Designing a minibinder against Csm2

The binder covers the C-terminal helix of Csm2, a bacterial CRISPR system Cms protein, and a little of its N-terminal helix. This surface mixes tyrosines and small hydrophobic residues with charged side chains.

Target: MNNINVQEKVEKYQNDKRYAVTTTQLRLLLSNAIIIKNKIQVETRKGDEISVKLANEIKYLLVKHIYQCGREPKVKNFDKEFHISEKIKEIGNSAKKFNDFYRYLEEIVAYMKYYESDK

Starting binder, 78 residues: SREEIRELREIIKDAFNMVLKDKEKAKELVKELRRKSGGINDPEFSRLLKELEEVIDNYPFKAMYDLADMNGILKKML

This is the structural model for those sequences.
């Protein structure tokens, strides 16, 4: 839920340098996610339900992320630690849930970027 | 001096930790950072500080990224 839990989790995760993913290795996930976020922001809709087309793009985001997990052990480890695949699956067609997921991802990256800068 | 650089990095660390917890405290720390960083002669640091002041209210993750970048610049001066 809150900022304290994410910060502590990133700190513990970064202390295990063997498994720690870098922000560079998360670039594809971040790039794909921001594209969808921008489309959701400009979509004309009533309420929280996004279009079928955008919901399908979120499903494709999951497919691409799982593919990267298969290619990159550090991305797979990151996925297990932060439950990325699980959270993407929970979004369905909800703009609010996608925005919550995106904020969660932004928060992780901010802490990771700070710890990378401190080395 | 190295001591001044270390003091600035502590202010940055404190501000970074407060952006999401207490925005008003984070803003206070950014003002302190402005007041104490006059001796830093790095154009990118100056650009980041200006951006940080512009984004701290409404764009917390951008503010945190700026603080991280500023921290990295100061580390290189040590």
């Amino acid at each position: 839920m809150n900022n304290i839990n994410v910060q502590e989790k990133v700190e513990k995760y970064q202390n295990d340098k063997r498994y720690a993913v870098t922000t560079t290795q998360l670039r594809l996930l971040l790039s794909n996610a921001i594209i969808i976020k921008n489309k959701i922001q400009v979509e004309t809709r009533k309420g929280d339900e996004i279009s079928v087309k955008l919901a399908n793009e979120i499903k494709y985001l999951l497919v691409k992320h799982i593919y990267q997990c298969g290619r990159e052990p550090k991305v797979k480890n990151f996925d297990k630690e932060f439950h990325i695949s699980e959270k993407i699956k929970e979004i369905g067609n909800s703009a609010k849930k996608f925005n919550d997921f995106y904020r969660y991802l932004e928060e992780i990256v901010a802490y990771m970027k700070y710890y990378e800068s401190d080395k | 001096s190295r001591e001044e650089i270390r003091e600035l990095r502590e202010i940055i660390k404190d501000a970074f930790n407060m952006v999401l917890k207490d925005k008003e405290k984070a803003k206070e720390l950014v003002k302190e950072l402005r007041r104490k960083s006059g001796g830093i002669n790095d154009p990118e640091f100056s650009r980041l500080l200006k951006e940080l002041e512009e984004v701290i209210d409404n764009y917390p993750f951008k503010a945190m990224y700026d603080l991280a970048d500023m921290n990295g610049i100061l580390k290189k001066m040590l």

All structures here are predicted, and effects on binding are computed from their interfaces rather than measured. Each step mutates the running best and is compared with it; mutations carry forward only where stated. Mutated residues belong to the binder, and the residues they touch belong to the target.

1. What do K13R, F61M and Y65F do? In helix 1, K13 rests on target Y114; in helix 4, F61 touches E106 and E107, and Y65 covers V109, A110 and K113. The variant ranks worse. These contacts persist and F65 adds E106, so they do not explain the decline.

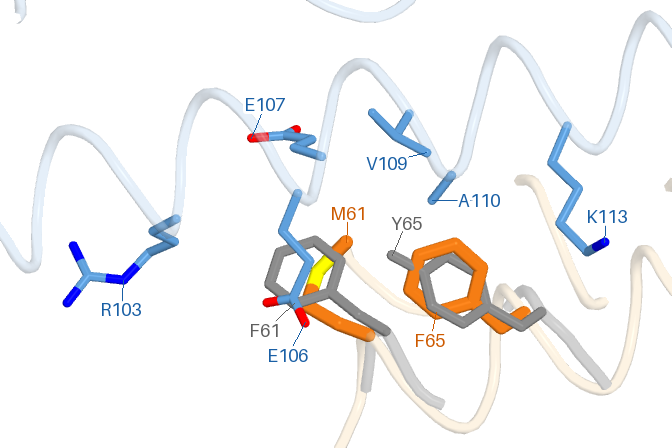
Y65F and F61M near target E106, E107, V109, A110 and K113, with old side chains gray, new ones orange and target residues blue. Throughout, dashed lines are the polar contacts of just the one model drawn; the text follows the consensus of the predictions, so the two can differ.

2. How do R9D, K13W, L20I and A68L fare? R9 forms a salt bridge with target D118, K13 touches Y114 and L20 touches E107. A68 sits against K113 and Y114, its backbone hydrogen-bonded to S117. The set is predicted to weaken binding greatly. No reliable pose emerges; D9 may repel D118, and leucine may crowd position 68.

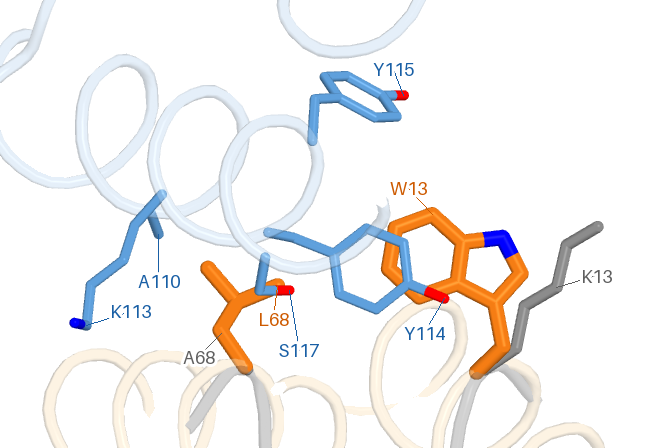
A68L and K13W overlaid on the earlier pose, near target K113, Y114 and S117.

3. What follows from K13R, F16V and K62Q? K13 touches target Y114, F16 spans A110, Y111 and Y114, and K62 has no lasting partner. This design ranks better and becomes the running best. R13 keeps Y114, V16 keeps both tyrosines, and binder L20 gains Y111. Valine may let helix 1 settle more comfortably, though its effect is not isolated.

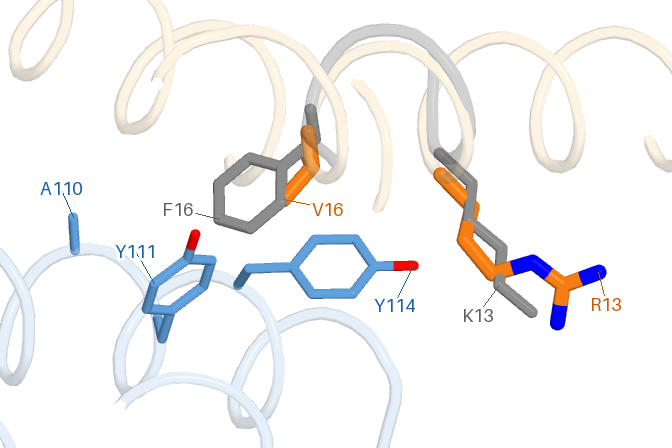
F16V and K13R beside target A110, Y111 and Y114.

4. What about R9I, L20K, A68L and K75F? R9 pairs with target D118, L20 touches E107 and Y111, A68 lies against K113 and Y114, and K75 hydrogen-bonds to the backbone of D118 and K119. The combination is computed to be very unfavorable. Its placement is uncertain, perhaps because I9 and F75 cannot make those polar bonds while L68 adds bulk.

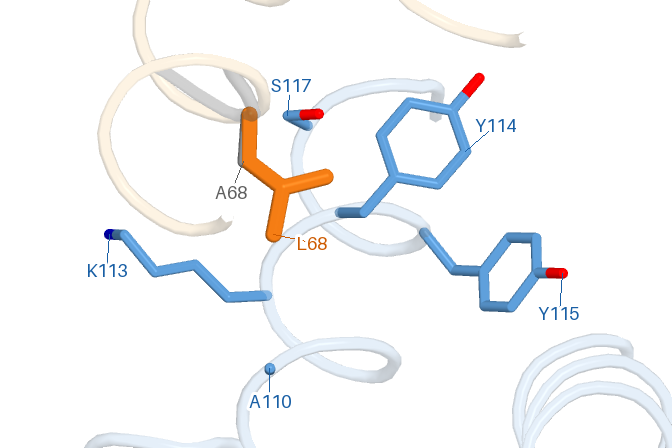
A68L overlaid on the earlier pose, near target K113, Y114 and S117.

5. How does helix 4 respond to F61W, Y65F, A68G and K75E? F61 touches target E106 and E107, Y65 touches A110 and K113, A68 meets K113 and Y114, and K75 bonds to the tail's backbone. The mutations are predicted to be very harmful, leaving no dependable pose. Glycine may loosen the helix, and glutamate may be repelled by the acidic tail.

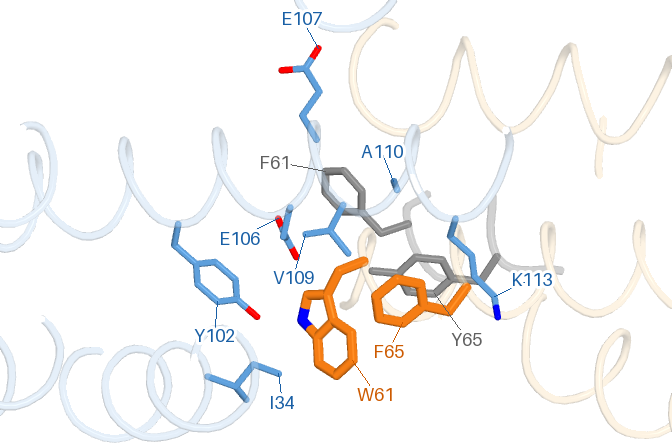
F61W and Y65F near target E106, E107, A110 and K113.

6. What happens with E32L, A68V, G72R and K75A? E32, in helix 2, has no regular partner, and G72 only grazes target S117. A68 still meets K113 and Y114, and K75 the tail. The variant ranks far worse and cannot be placed reliably. Crowding at 68 or 72 and the loss of the lysine's hydrogen bonds are plausible causes.

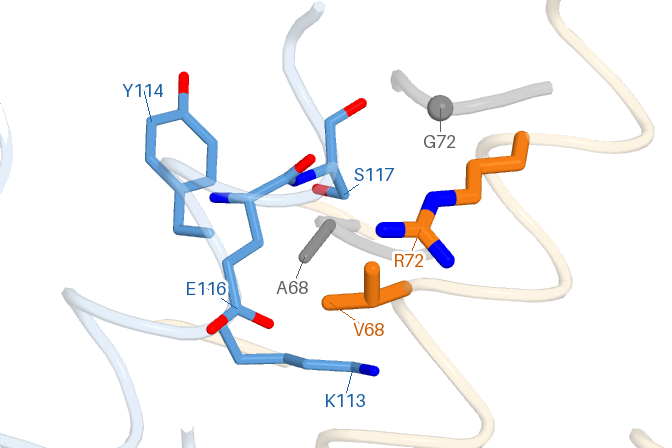
A68V and G72R near target K113, Y114, E116 and S117.

7. What comes of F61I, M64V, Y65F and G72V? F61 touches target E106 and E107, M64 touches A110 and Y111, Y65 touches A110 and K113, and G72 brushes S117. Together they are predicted to strengthen binding, and all carry forward. I61 and V64 keep those partners, F65 adds E106 and V109, and V72 rests on S117. Compact hydrophobic side chains may fit more snugly, outweighing the lost R9–D118 salt bridge, A68–S117 hydrogen bond and N71–Y114 contact (binder residue first).

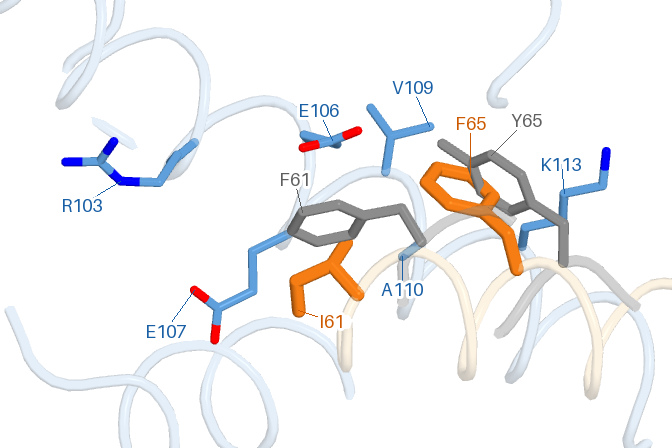
Y65F and F61I near target E106, E107, V109, A110 and K113.

8. What is the effect of R13K, K50S and V64M? R13 now forms the salt bridge with target D118, K50 in helix 3 has no consistent contact, and V64 sits on A110 and Y111. The result ranks far worse. K13 touches Y114 instead, M64 keeps the valine's partners, and binder L20 regains E107. The missing salt bridge may matter, as may methionine's length.

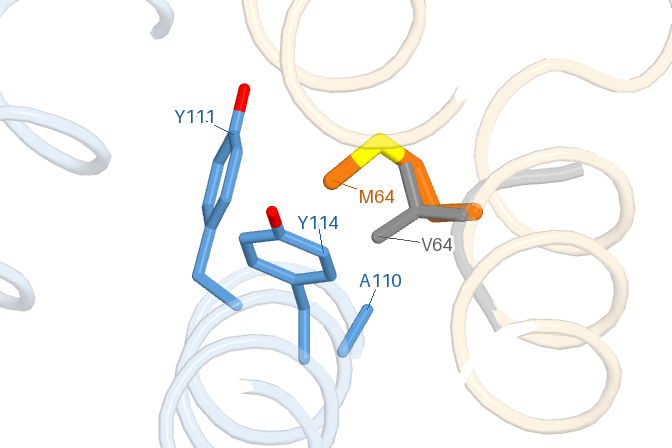
V64M beside target A110, Y111 and Y114.

9. How do R13D, V16E and V64F compare? R13 pairs with target D118, V16 lies on Y111 and Y114, and V64 on A110 and Y111. They are predicted to weaken binding sharply, and no trustworthy pose results. D13 would face a like charge, E16 would put a charge against aromatic rings, and F64 may be too large.

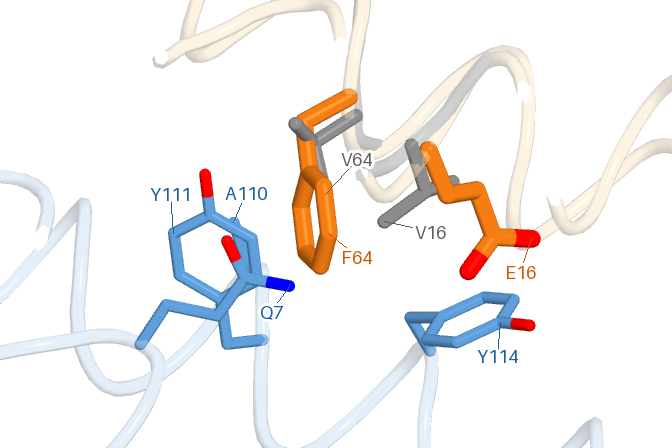
V64F and V16E overlaid on the earlier pose, near target A110, Y111 and Y114.

10. What do L20Y, I61R and A68L bring? L20 touches target Y111, I61 touches E106 and E107, and A68 touches K113 and Y114. The trio is computed to be strongly unfavorable. With the pose unresolved, crowding is only a guess, but every replacement is larger. Arginine near the glutamates does not rescue this set.

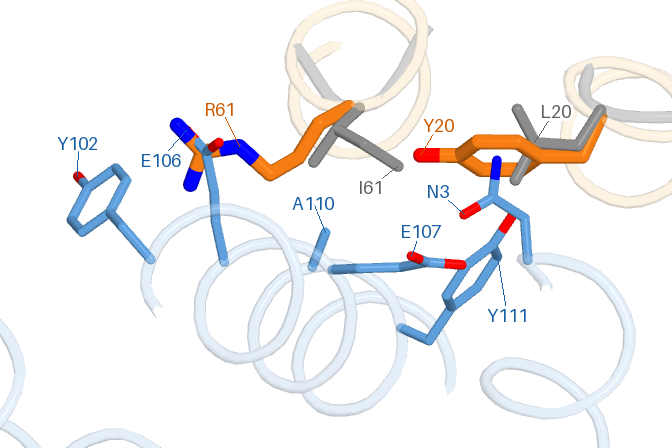
L20Y and I61R overlaid on the earlier pose, near target N3, E106, E107 and Y111.

11. Where do N17K, V64D and A68R lead? N17 hydrogen-bonds to target Q7, while V64 and A68 lie along A110, Y111, K113 and Y114. This design ranks far worse and has no convincing pose. Burying charges at 64 and 68 probably costs too much.

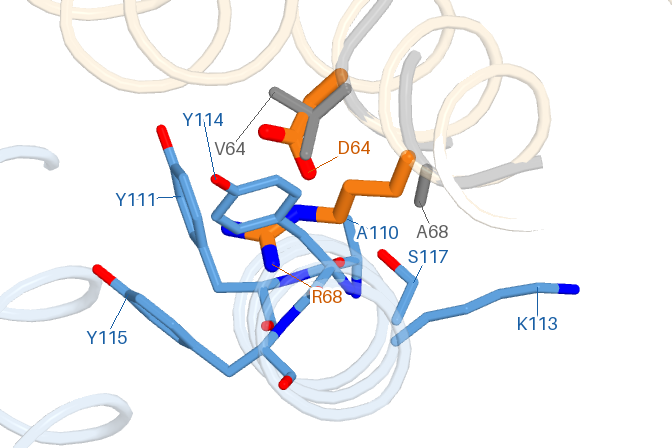
A68R and V64D overlaid on the earlier pose, near target A110, Y111, K113 and Y114.

12. What results from L20N, N58T and K75R? L20 touches target Y111, loop residue N58 has no persistent partner, and K75 hydrogen-bonds to the backbone of K119. The set is predicted to be helpful and becomes the running best. N20 touches N3 and hydrogen-bonds to Y111. R75 rests on S117 and bonds to the backbone of E116, S117 and K119, while binder Y59 gains a hydrogen bond to E106. These polar contacts probably secure the interface's edges.

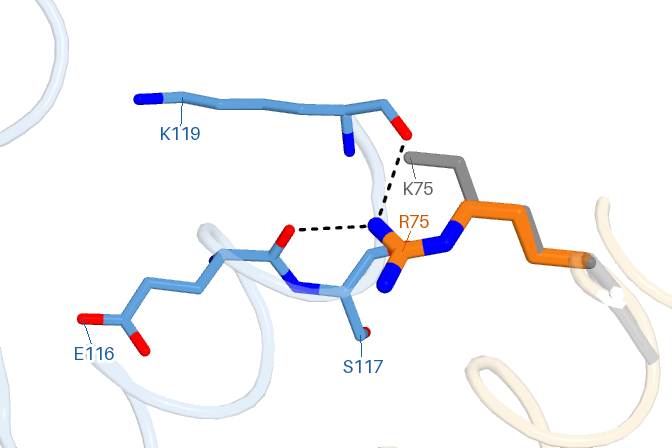
K75R beside target E116, S117 and K119.

13. What about N20G, V64P, A68R and R75L? N20 bonds to target Y111 and R75 to the tail's backbone, while V64 covers A110 and Y111, and A68 meets K113 and Y114. The prediction is for much weaker binding, with no settled pose. Glycine and leucine lack hydrogen-bonding side chains, proline probably distorts helix 4, and arginine may crowd 68.

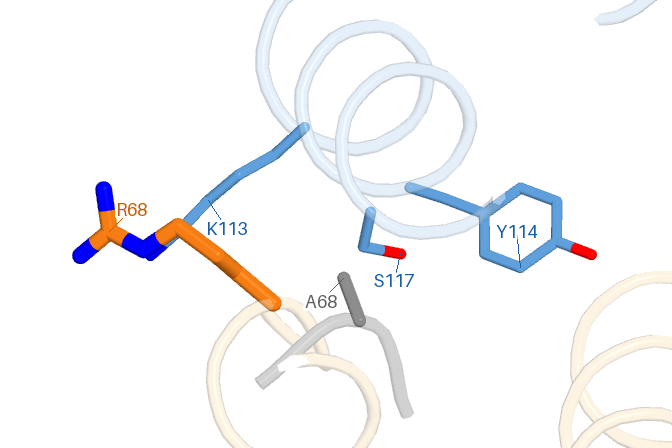
A68R overlaid on the earlier pose, near target K113, Y114 and S117.

14. How do I61Q, F65W, A68I and N71F fare? I61, F65 and A68 line the target helix from E106 to Y114, and N71 hydrogen-bonds to S117. The variant ranks far worse. Q61 touches target M1, W65 keeps only E106, I68 moves to A110, Y111 and Y114, and F71 touches Y114, S117 and D118. Binder R9 gains bonds to S117, but N20 and Y59 lose their hydrogen bonds and V16 leaves Y111. Added bulk appears to displace the binder.

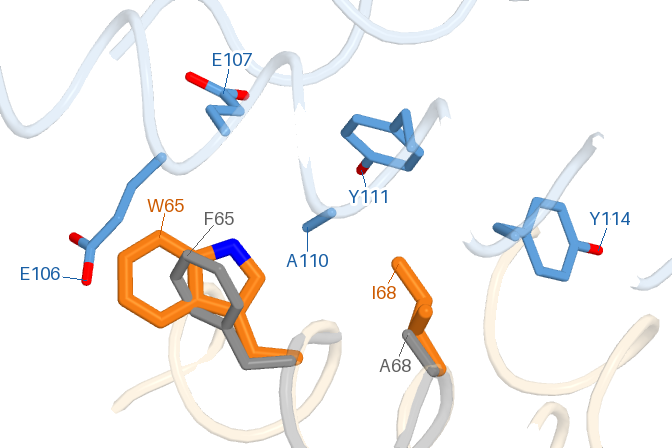
F65W and A68I, with the old binder overlaid on the new pose, near target E106, A110, Y111 and Y114.

15. What do R9K, R13E and N71S do? R9 only skims the target's tail, R13 pairs with D118, and N71 bonds to S117. These mutations are predicted to be very harmful. The replacements merely brush Y114 or D118, and binder R75 loses its E116 bond and its close fit against S117. Charge reversal and the shorter serine probably loosen this end.

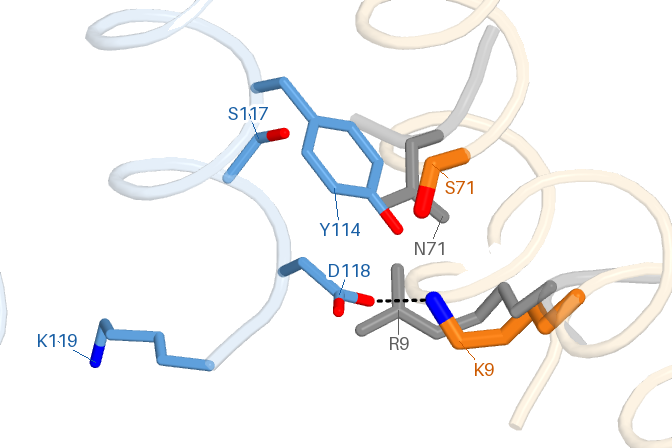
N71S and R9K near target Y114, S117, D118 and K119.

16. What follows from R13N, I61K, F65Y and D69T? R13 and D69 form salt bridges with target D118 and K113, respectively. I61 touches E106 and E107, and F65 covers E106, V109, A110 and K113. The outcome is computed to be highly unfavorable, without a reliable pose. Removing the charges behind both salt bridges is a likely contributor.

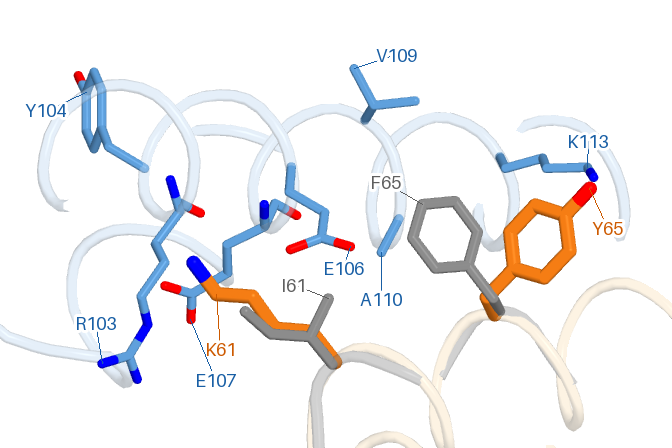
F65Y and I61K overlaid on the earlier pose, near target E106, E107, V109, A110 and K113.

The best design comes from step 12 and ranks far better than the start, with a confidently predicted interface. It carries K13R, F16V, L20N, N58T, F61I, K62Q, M64V, Y65F, G72V and K75R.

Final binder: SREEIRELREIIRDAVNMVNKDKEKAKELVKELRRKSGGINDPEFSRLLKELEEVIDTYPIQAVFDLADMNVILRKML

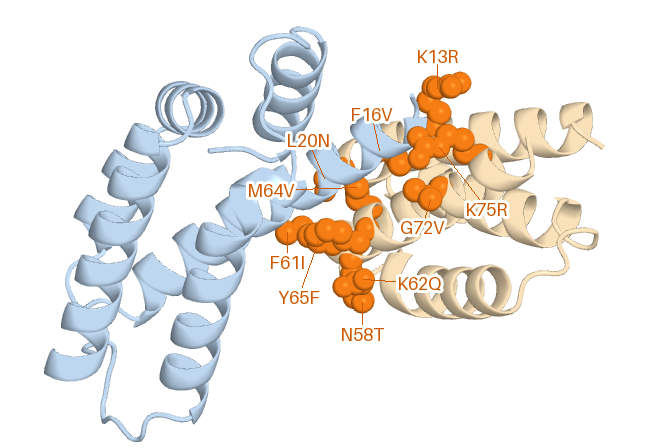
The final complex, with the target pale blue, the binder pale orange and side chains that differ from the start as orange spheres.

Because mutations came in groups, advice on any single position is an inference. The predictions favor a compact hydrophobic center against target E106 to Y114: binder V16, I61, V64 and A68, with F65 over V109 and A110, and V72 further along on S117. Around it, they favor salt bridges from binder R13 to target D118 and from binder D69 to target K113. They also favor hydrogen bonds from binder N17, N20, Y59 and N71 to target Q7, Y111, E106 and S117, respectively, with binder R75 holding the tail's backbone.

They disfavor bulk or charge in the center, acidic residues facing D118, and glycine or proline in the middle of helix 4. Alanine at 68 looks especially worth keeping, since every variant that replaces it ranks far worse.